Designing an antibody Fv against ClpS

The target is the ATP-dependent Clp protease adapter protein ClpS from Alphaproteobacteria: MVNLDEYFPMYFNEKITMSEDENIDVSLATKATPKTKKPKMYKVILLNDDYTPMEFVVHILERYFGTTGSQAYELMMLVHQKGLAVVGVFSHDIAETKVMQVTELAQKHQHPLQCTMEKE

The starting Fv, numbered sequentially along its heavy (H:) and light (L:) chains, is: VH: EVQLVESGGGLVQPKGSLKLSCATSGFTFSDYAMHWVRQAPGKDLEWVARILNKLNEYATYYAASVKDRITISRDDSQSMLYLEMNSLRSEDTAMYYCVREDLDQPHVSMDFWGQGTTLTVSS VL: EIQMTQTTSSLSASLGDRVTISCRASQDIKKFLNWYQQQPDGAVKLLIYYANRLHSGVPSRFSGSGSGTDYSLTITNLEQEDIATYFCQQNSDYPWTFGGGTKLEIK

Modelled complex:
Amino acid sequence: MVNLDEYFPMYFNEKITMSEDENIDVSLATKATPKTKKPKMYKVILLNDDYTPMEFVVHILERYFGTTGSQAYELMMLVHQKGLAVVGVFSHDIAETKVMQVTELAQKHQHPLQCTMEKE
Amino acid sequence: EVQLVESGGGLVQPKGSLKLSCATSGFTFSDYAMHWVRQAPGKDLEWVARILNKLNEYATYYAASVKDRITISRDDSQSMLYLEMNSLRSEDTAMYYCVREDLDQPHVSMDFWGQGTTLTVSS
Amino acid sequence: EIQMTQTTSSLSASLGDRVTISCRASQDIKKFLNWYQQQPDGAVKLLIYYANRLHSGVPSRFSGSGSGTDYSLTITNLEQEDIATYFCQQNSDYPWTFGGGTKLEIK
Repeated sequence: MVNLDEYFPMYFNEKITMSEDENIDVSLATKATPKTKKPKMYKVILLNDDYTPMEFVVHILERYFGTTGSQAYELMMLVHQKGLAVVGVFSHDIAETKVMQVTELAQKHQHPLQCTMEKE
Repeated sequence: EVQLVESGGGLVQPKGSLKLSCATSGFTFSDYAMHWVRQAPGKDLEWVARILNKLNEYATYYAASVKDRITISRDDSQSMLYLEMNSLRSEDTAMYYCVREDLDQPHVSMDFWGQGTTLTVSS
Repeated sequence: EIQMTQTTSSLSASLGDRVTISCRASQDIKKFLNWYQQQPDGAVKLLIYYANRLHSGVPSRFSGSGSGTDYSLTITNLEQEDIATYFCQQNSDYPWTFGGGTKLEIK
């Protein structure tokens, strides 16, 4: 069960790039023949709001971004303190999938958590 | 009923290779992360490796003591977890456990363990 | 690497007793602390996760507490089946590490 009434004061650490190792496994989407350039990479970004429980954000990071407990906690704190944070860097199609997954789960639980992506 | 059944252990010479298997049933394997954990005779439990689920594109993580010698892998179509070990050393002698991780429960970690399979590295 | 210390390697207690097993982390692990029971035959079960949450199917006589670096497992109304070795484990940072275990014997 989720005992959802806990949340924590925000604190931060910047360790989000560890999840990009998965990009290579989906390289079929990146096998298009660009003119000698590497595939473009996209940052996935979480935005702070006043309503989403901190525990839910930690869970999102654990479930969809493969963080350790400490990494998830520190990223959640960074989002809280800075208003946003980059939570992963992926190729375009993987980044879109992560944004969709986070958005759908937040909507299912009626949280206003926003997730976006932008070119690195 | 959740079941995790390890196999492939045995006696191996130093510098040899071995592949452990874990057959799983009773749950949707592709939704779960998986681990190998080992315990040398009379020693502490030691986490060895983690492989994430399909949703997380099967990302892998290893203990430093085994990095570059050990490969965790999975076959979701057969509901199988594997541990391939190369360049075996006497300190790799242990009981090896196949372990499941439920990513859908907040903060739940290694929630079901197999009975283990024994690897012995002898000279 | 985060070291997990269980200073008590074994203890004896009587059926019906209350026992408390301690676990200390070398740094703040933010309640990412789990407790496992290992039976004499080697079988392992999760008891407690996230410091104080009871895993499904585990009797309520097991409970966990703690925060920061200091954690404990409490067992009440000890039963014969509780003869086992108890391990704490942190999943805060890689590598995930276990305590050295506390072997519980019943007089």

Every structure and outcome here is a model's prediction, untested by experiment.

What does H:Leu52Gly + L:Tyr50Lys do to the starting design?

Prediction: It underperforms in silico, and the parent sequence stays. In the parent, H:Leu52 only grazes the target's Gly66 (target residues carry no prefix), and L:Tyr50 has no consistent partner. The variant cannot be placed reliably on ClpS. These large side chains may help shape the binding loops, but their contacts do not explain the loss.

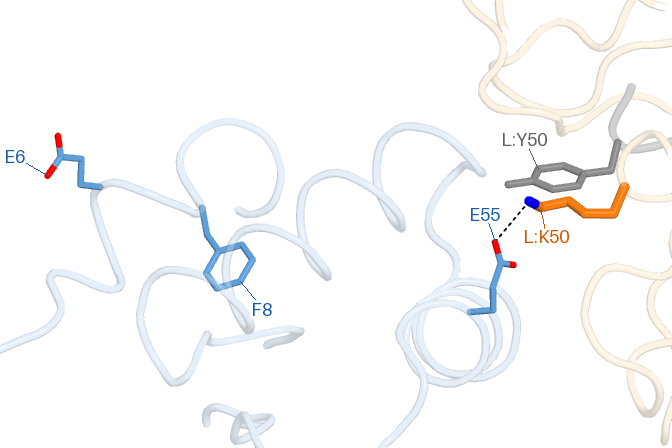
L:Tyr50Lys near the target's Glu6, Phe8 and Glu55, with the old side chain gray, the new one orange and target residues blue. Dashes in these pictures mark polar contacts in a single prediction; only those that persist from model to model count as bonds in the text.

How does H:Glu57Leu, in CDR-H2, compare with the parent sequence?

Prediction: Predicted affinity is about the same, and the mutation is not kept. The glutamate rests against the target's Ile94, while leucine, in a shifted pose, touches both Ile94 and Phe90. A nonpolar side chain suits those neighbours chemically, yet the added contact brings no evident benefit.

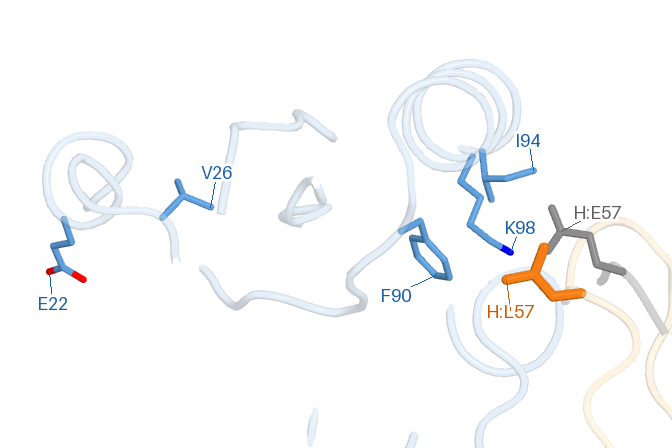
H:Glu57Leu with the target's Phe90, Ile94 and Lys98.

What happens with L:Phe32Tyr + L:Tyr50Leu?

Prediction: Predicted affinity is lower, so the parent sequence stands. L:Phe32, in CDR-L1, lies against the target's Gly69, where the absence of a side chain lets a ring approach the backbone. Tyrosine adds a hydroxyl to that ring, while leucine removes the ring at L:50. No dependable pose emerges, and either mutation could be responsible.

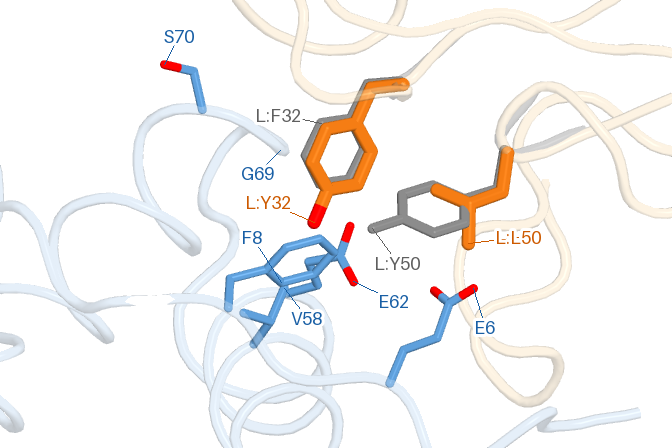
L:Phe32Tyr + L:Tyr50Leu overlaid on the parent pose, near the target's Phe8, Val58, Glu62 and Gly69.

And L:Phe32Gln on its own?

Prediction: This design underperforms by a wide margin in silico and is dropped. A flexible, polar amide replaces the ring on Gly69, and the model no longer settles on a complex. With only one mutation, we can assign the loss to this position, probably to the missing flat, nonpolar surface.

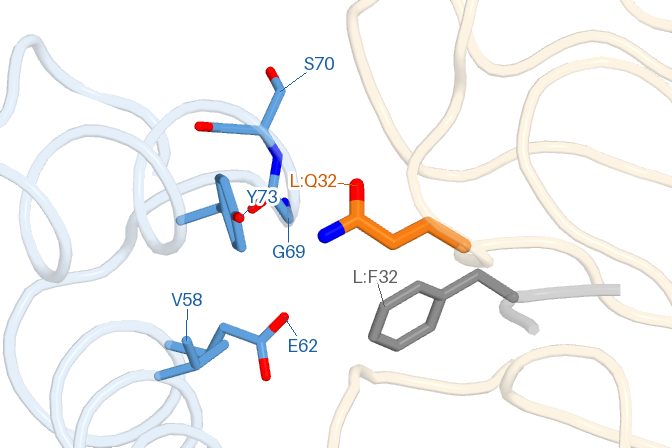
L:Phe32Gln beside the target's Val58, Glu62, Gly69 and Tyr73.

Where does H:Leu55Lys + L:Tyr94Arg take us?

Prediction: Predicted affinity is much lower, and neither mutation is carried forward. H:Leu55 packs against the target's Tyr64 and Gln101, with its backbone hydrogen-bonded to Lys98, and L:Tyr94 leans on Thr68. The variant has no trustworthy pose. Both packing residues become positively charged, one near the target's Lys98, which may be costly, though we cannot separate their effects.

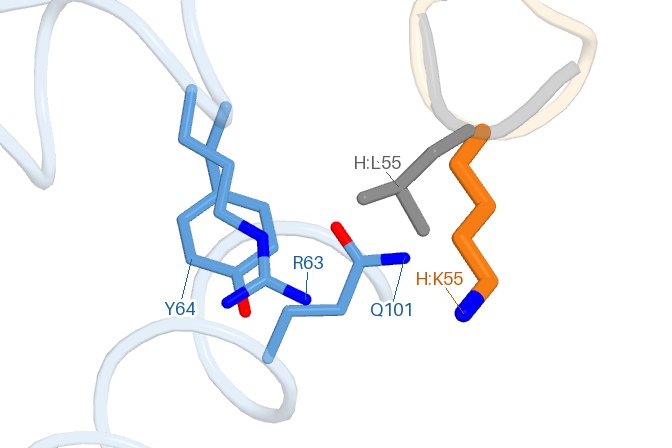
H:Leu55Lys overlaid on the parent pose, with the target's Arg63, Tyr64 and Gln101.

What if two arginines are exchanged, in H:Arg50Tyr + L:Arg53Leu?

Prediction: The pair underperforms the parent sequence in silico and is set aside. H:Arg50 only brushes the target's Gly66 and Thr67, whereas L:Arg53 forms a salt bridge with Glu55. Leucine cannot make that bridge, and tyrosine puts a rigid ring at H:50. With the variant's placement uncertain, the cause remains open.

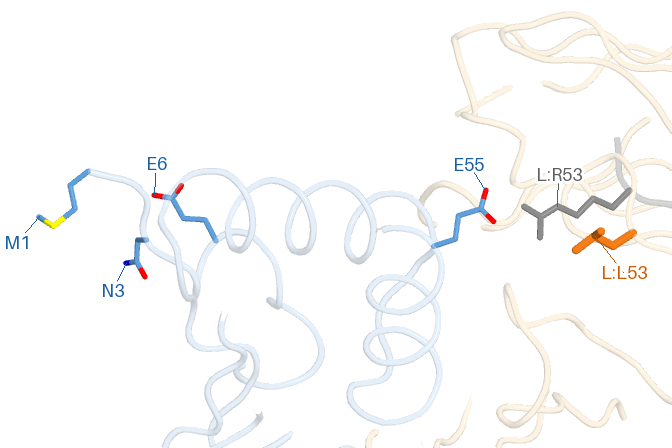
L:Arg53Leu near the target's Asn3, Glu6 and Glu55.

How does the interface respond to H:Leu55Phe?

Prediction: Predicted affinity is lower, and leucine stays. Phenylalanine keeps the packing on Tyr64 and Gln101 and the backbone hydrogen bond to Lys98, and adds packing on Thr97 and Lys98. Those contacts alone do not account for the decline. The pose moves, so perhaps the ring fits only at a cost to the rest of the interface.

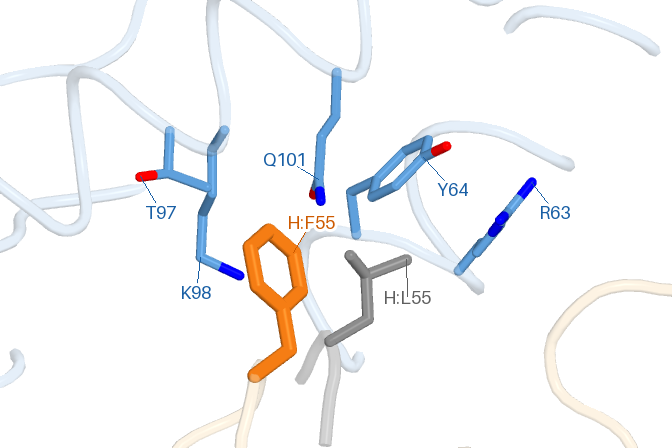
H:Leu55Phe among the target's Tyr64, Thr97, Lys98 and Gln101.

What should we expect from L:Phe32Ile?

Prediction: It heavily underperforms in silico and is discarded. Isoleucine is nonpolar, but branched where phenylalanine lies flat on Gly69, and no reliable pose is found. Taken with the glutamine result, this suggests that the position needs the ring's shape as well as its nonpolar character.

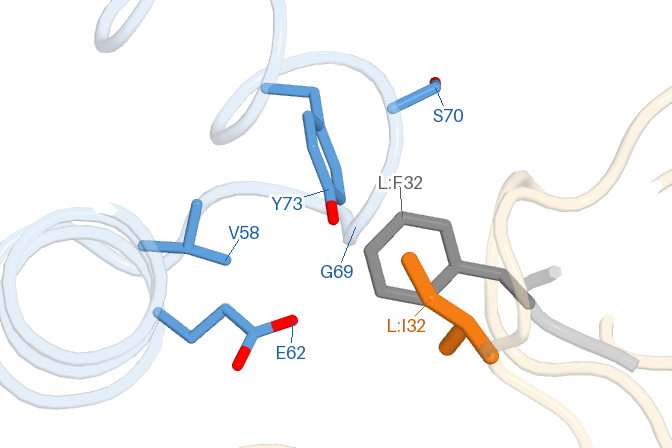
L:Phe32Ile beside the target's Val58, Glu62, Gly69 and Tyr73.

What comes of H:Gln105Gly, in CDR-H3?

Prediction: Predicted affinity is much higher, and this design becomes the parent sequence. Both glutamine and glycine make only glancing contact with the target's His59, but the pose shifts. The H:Pro106 backbone gains a hydrogen bond to His59, H:Val108 packs on Glu62, and H:Leu55 trades packing on Gln101 for Lys98. At the target's Arg63, the H:Asp104 salt bridge and the H:Asn56 hydrogen bond are lost. Glycine permits backbone angles that other residues disfavor, so it plausibly lets the loop settle better against this helix.

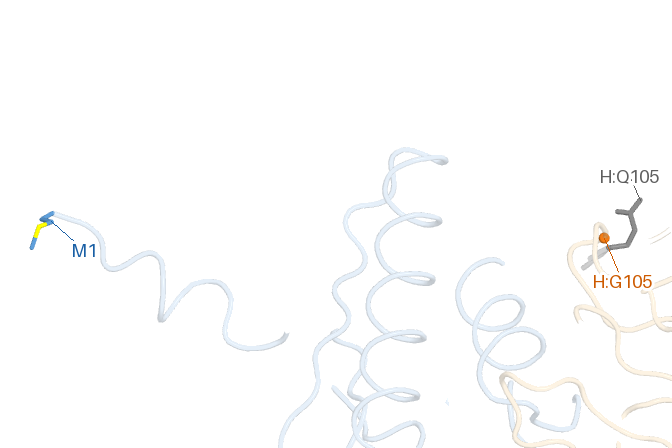
H:Gln105Gly with the target's Met1.

On this parent sequence, how does H:Leu52Phe + L:Asp93Ser fare?

Prediction: It underperforms in silico and is not retained. Phenylalanine packs on Gly66, which leucine only skimmed, and serine preserves the hydrogen bond that L:Asp93 makes to the target's Ser70 in this parent. The pose moves, but these contacts offer no clear explanation, and neither mutation is tested alone.

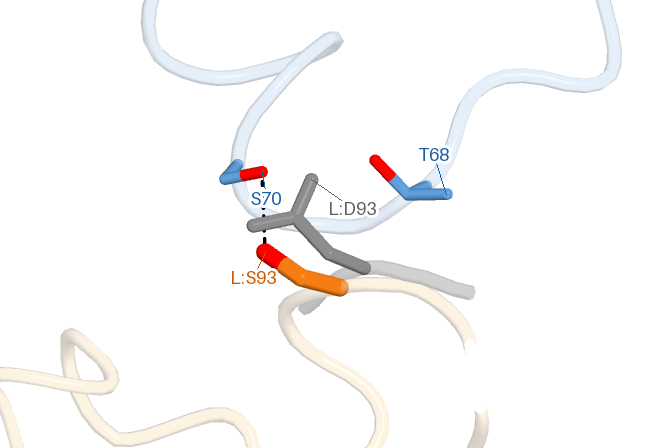
L:Asp93Ser with the target's Thr68 and Ser70.

What about H:Glu57Leu + L:Asn91Lys?

Prediction: Predicted affinity is far lower, leaving the parent sequence unchanged. Leucine packs on Ile94 as glutamate did. L:Lys91 keeps the backbone hydrogen bond with Gly69 and adds a salt bridge to the target's Glu62. In the altered pose, H:Asp104 regains its bridge to Arg63 and the H:Gly105 backbone bonds to His59, but H:His107 loses its hydrogen bond to Glu62. Lysine may be displacing histidine from that partner. H:Glu57Leu was neutral on the earlier parent, which casts suspicion on the lysine without proving the case.

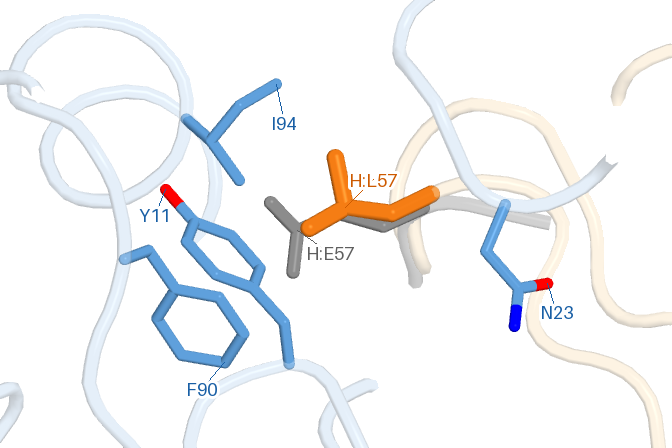
H:Glu57Leu near the target's Phe90 and Ile94, with the parent superimposed on the variant's pose.

What is the effect of L:Lys30Arg + L:Arg53Tyr?

Prediction: The design outperforms the parent sequence in silico and replaces it. L:Arg30 packs on the target's Tyr73, as lysine did. L:Tyr53 gives up the salt bridge to Glu55, instead packing on Tyr7 and hydrogen-bonding to its backbone. Glu55 finds a new hydrogen-bond partner in L:Tyr50, and the H:Val108 backbone bonds to Glu62. The salt bridge thus appears replaceable, although the credit belongs to the two mutations jointly.

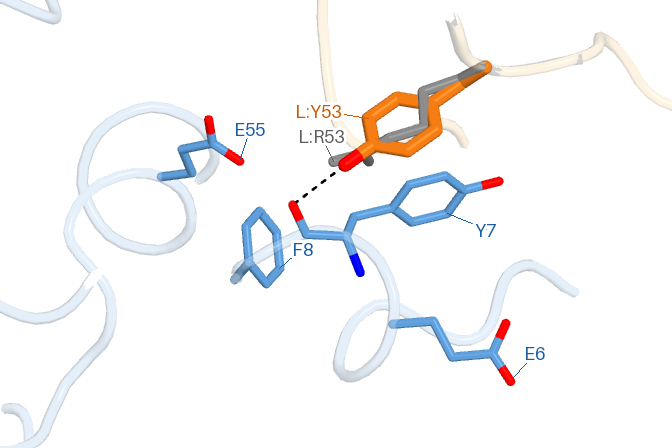
L:Arg53Tyr near the target's Tyr7, Phe8 and Glu55, with the parent superimposed on the variant's pose.

How does L:Ser92Asn, in CDR-L3, measure up?

Prediction: It performs on a par with the parent sequence in silico, so serine remains. Both residues bond to the target's Thr68 and Ser70 through their backbone. Asparagine adds packing and a side-chain hydrogen bond at Ser70, while H:Pro106 loses contact with the target's Leu4. The shared backbone bonds may be what matters most here.

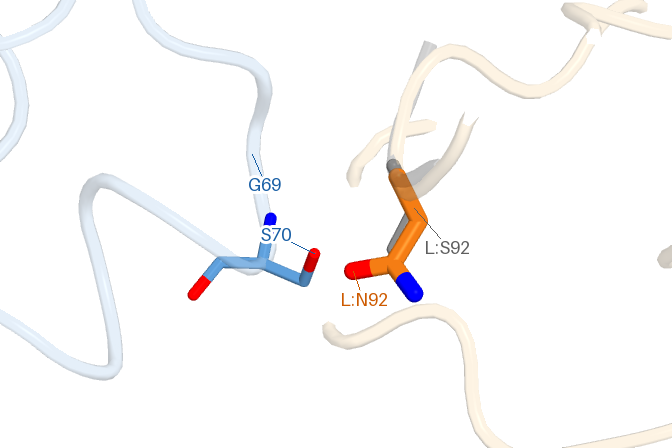
L:Ser92Asn beside the target's Gly69 and Ser70.

What does H:Ala33Tyr do in CDR-H1?

Prediction: Predicted affinity is higher, and the mutation is kept. Alanine has no stable contact with ClpS. Tyrosine reaches across to pack on Arg63 and Gly66 and hydrogen-bond to the Arg63 backbone, while H:Asn56 gains a bond to the Tyr64 backbone. Filling this space at the helix end seems to outweigh the loss of H:Glu57 packing on Ile94 and of the hydrogen bonds from H:Val108 to Glu62 and L:Tyr49 to Tyr7.

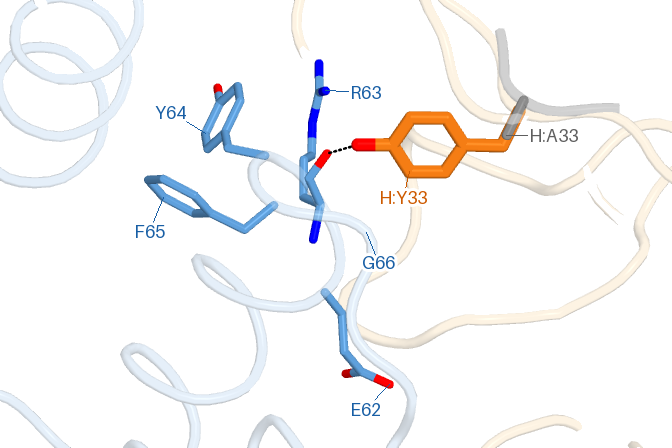
H:Ala33Tyr with the target's Glu62, Arg63, Tyr64 and Gly66.

The best design overall carries H:Ala33Tyr + H:Gln105Gly + L:Lys30Arg + L:Arg53Tyr. It far outperforms the starting Fv in silico, with a confidently modelled interface.

Its sequence is: VH: EVQLVESGGGLVQPKGSLKLSCATSGFTFSDYYMHWVRQAPGKDLEWVARILNKLNEYATYYAASVKDRITISRDDSQSMLYLEMNSLRSEDTAMYYCVREDLDGPHVSMDFWGQGTTLTVSS VL: EIQMTQTTSSLSASLGDRVTISCRASQDIRKFLNWYQQQPDGAVKLLIYYANYLHSGVPSRFSGSGSGTDYSLTITNLEQEDIATYFCQQNSDYPWTFGGGTKLEIK

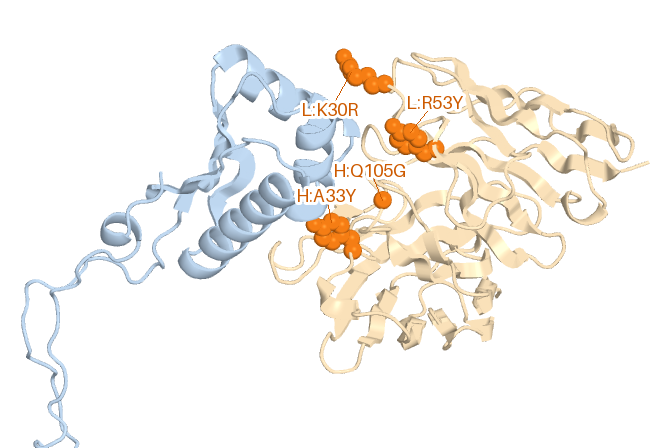
The final complex, with ClpS pale blue, the Fv pale orange and the mutated side chains as orange spheres.

So what does ClpS want from a binder? The predictions favor close contact with the helix spanning Glu55 to Phe65 and the turn that follows, much of it through backbone hydrogen bonds. Along the helix, they favor glycine at H:105, with H:His107 bonding to Glu55 and Glu62, L:Tyr50 to Glu55, and H:Tyr33 covering Arg63 and Gly66. At the turn, they favor phenylalanine at L:32 against Val58 and Gly69, and the backbone of L:91 and L:92 bonded to Thr68, Gly69 and Ser70. Leucine suits H:55, beside Ile94, Thr97 and Lys98. L:Arg30 and L:Tyr53 help as a pair, though the tyrosine's contact with Tyr7 does not persist in the final model. H:57 and L:92 tolerate the substitutions tried.

The predictions argue against glutamine or isoleucine at L:32, phenylalanine at H:55 and, less certainly, lysine at H:55 or L:91. They also caution against judging a mutation by added contacts alone, since the largest modelled gain comes from removing a side chain and gives up a salt bridge.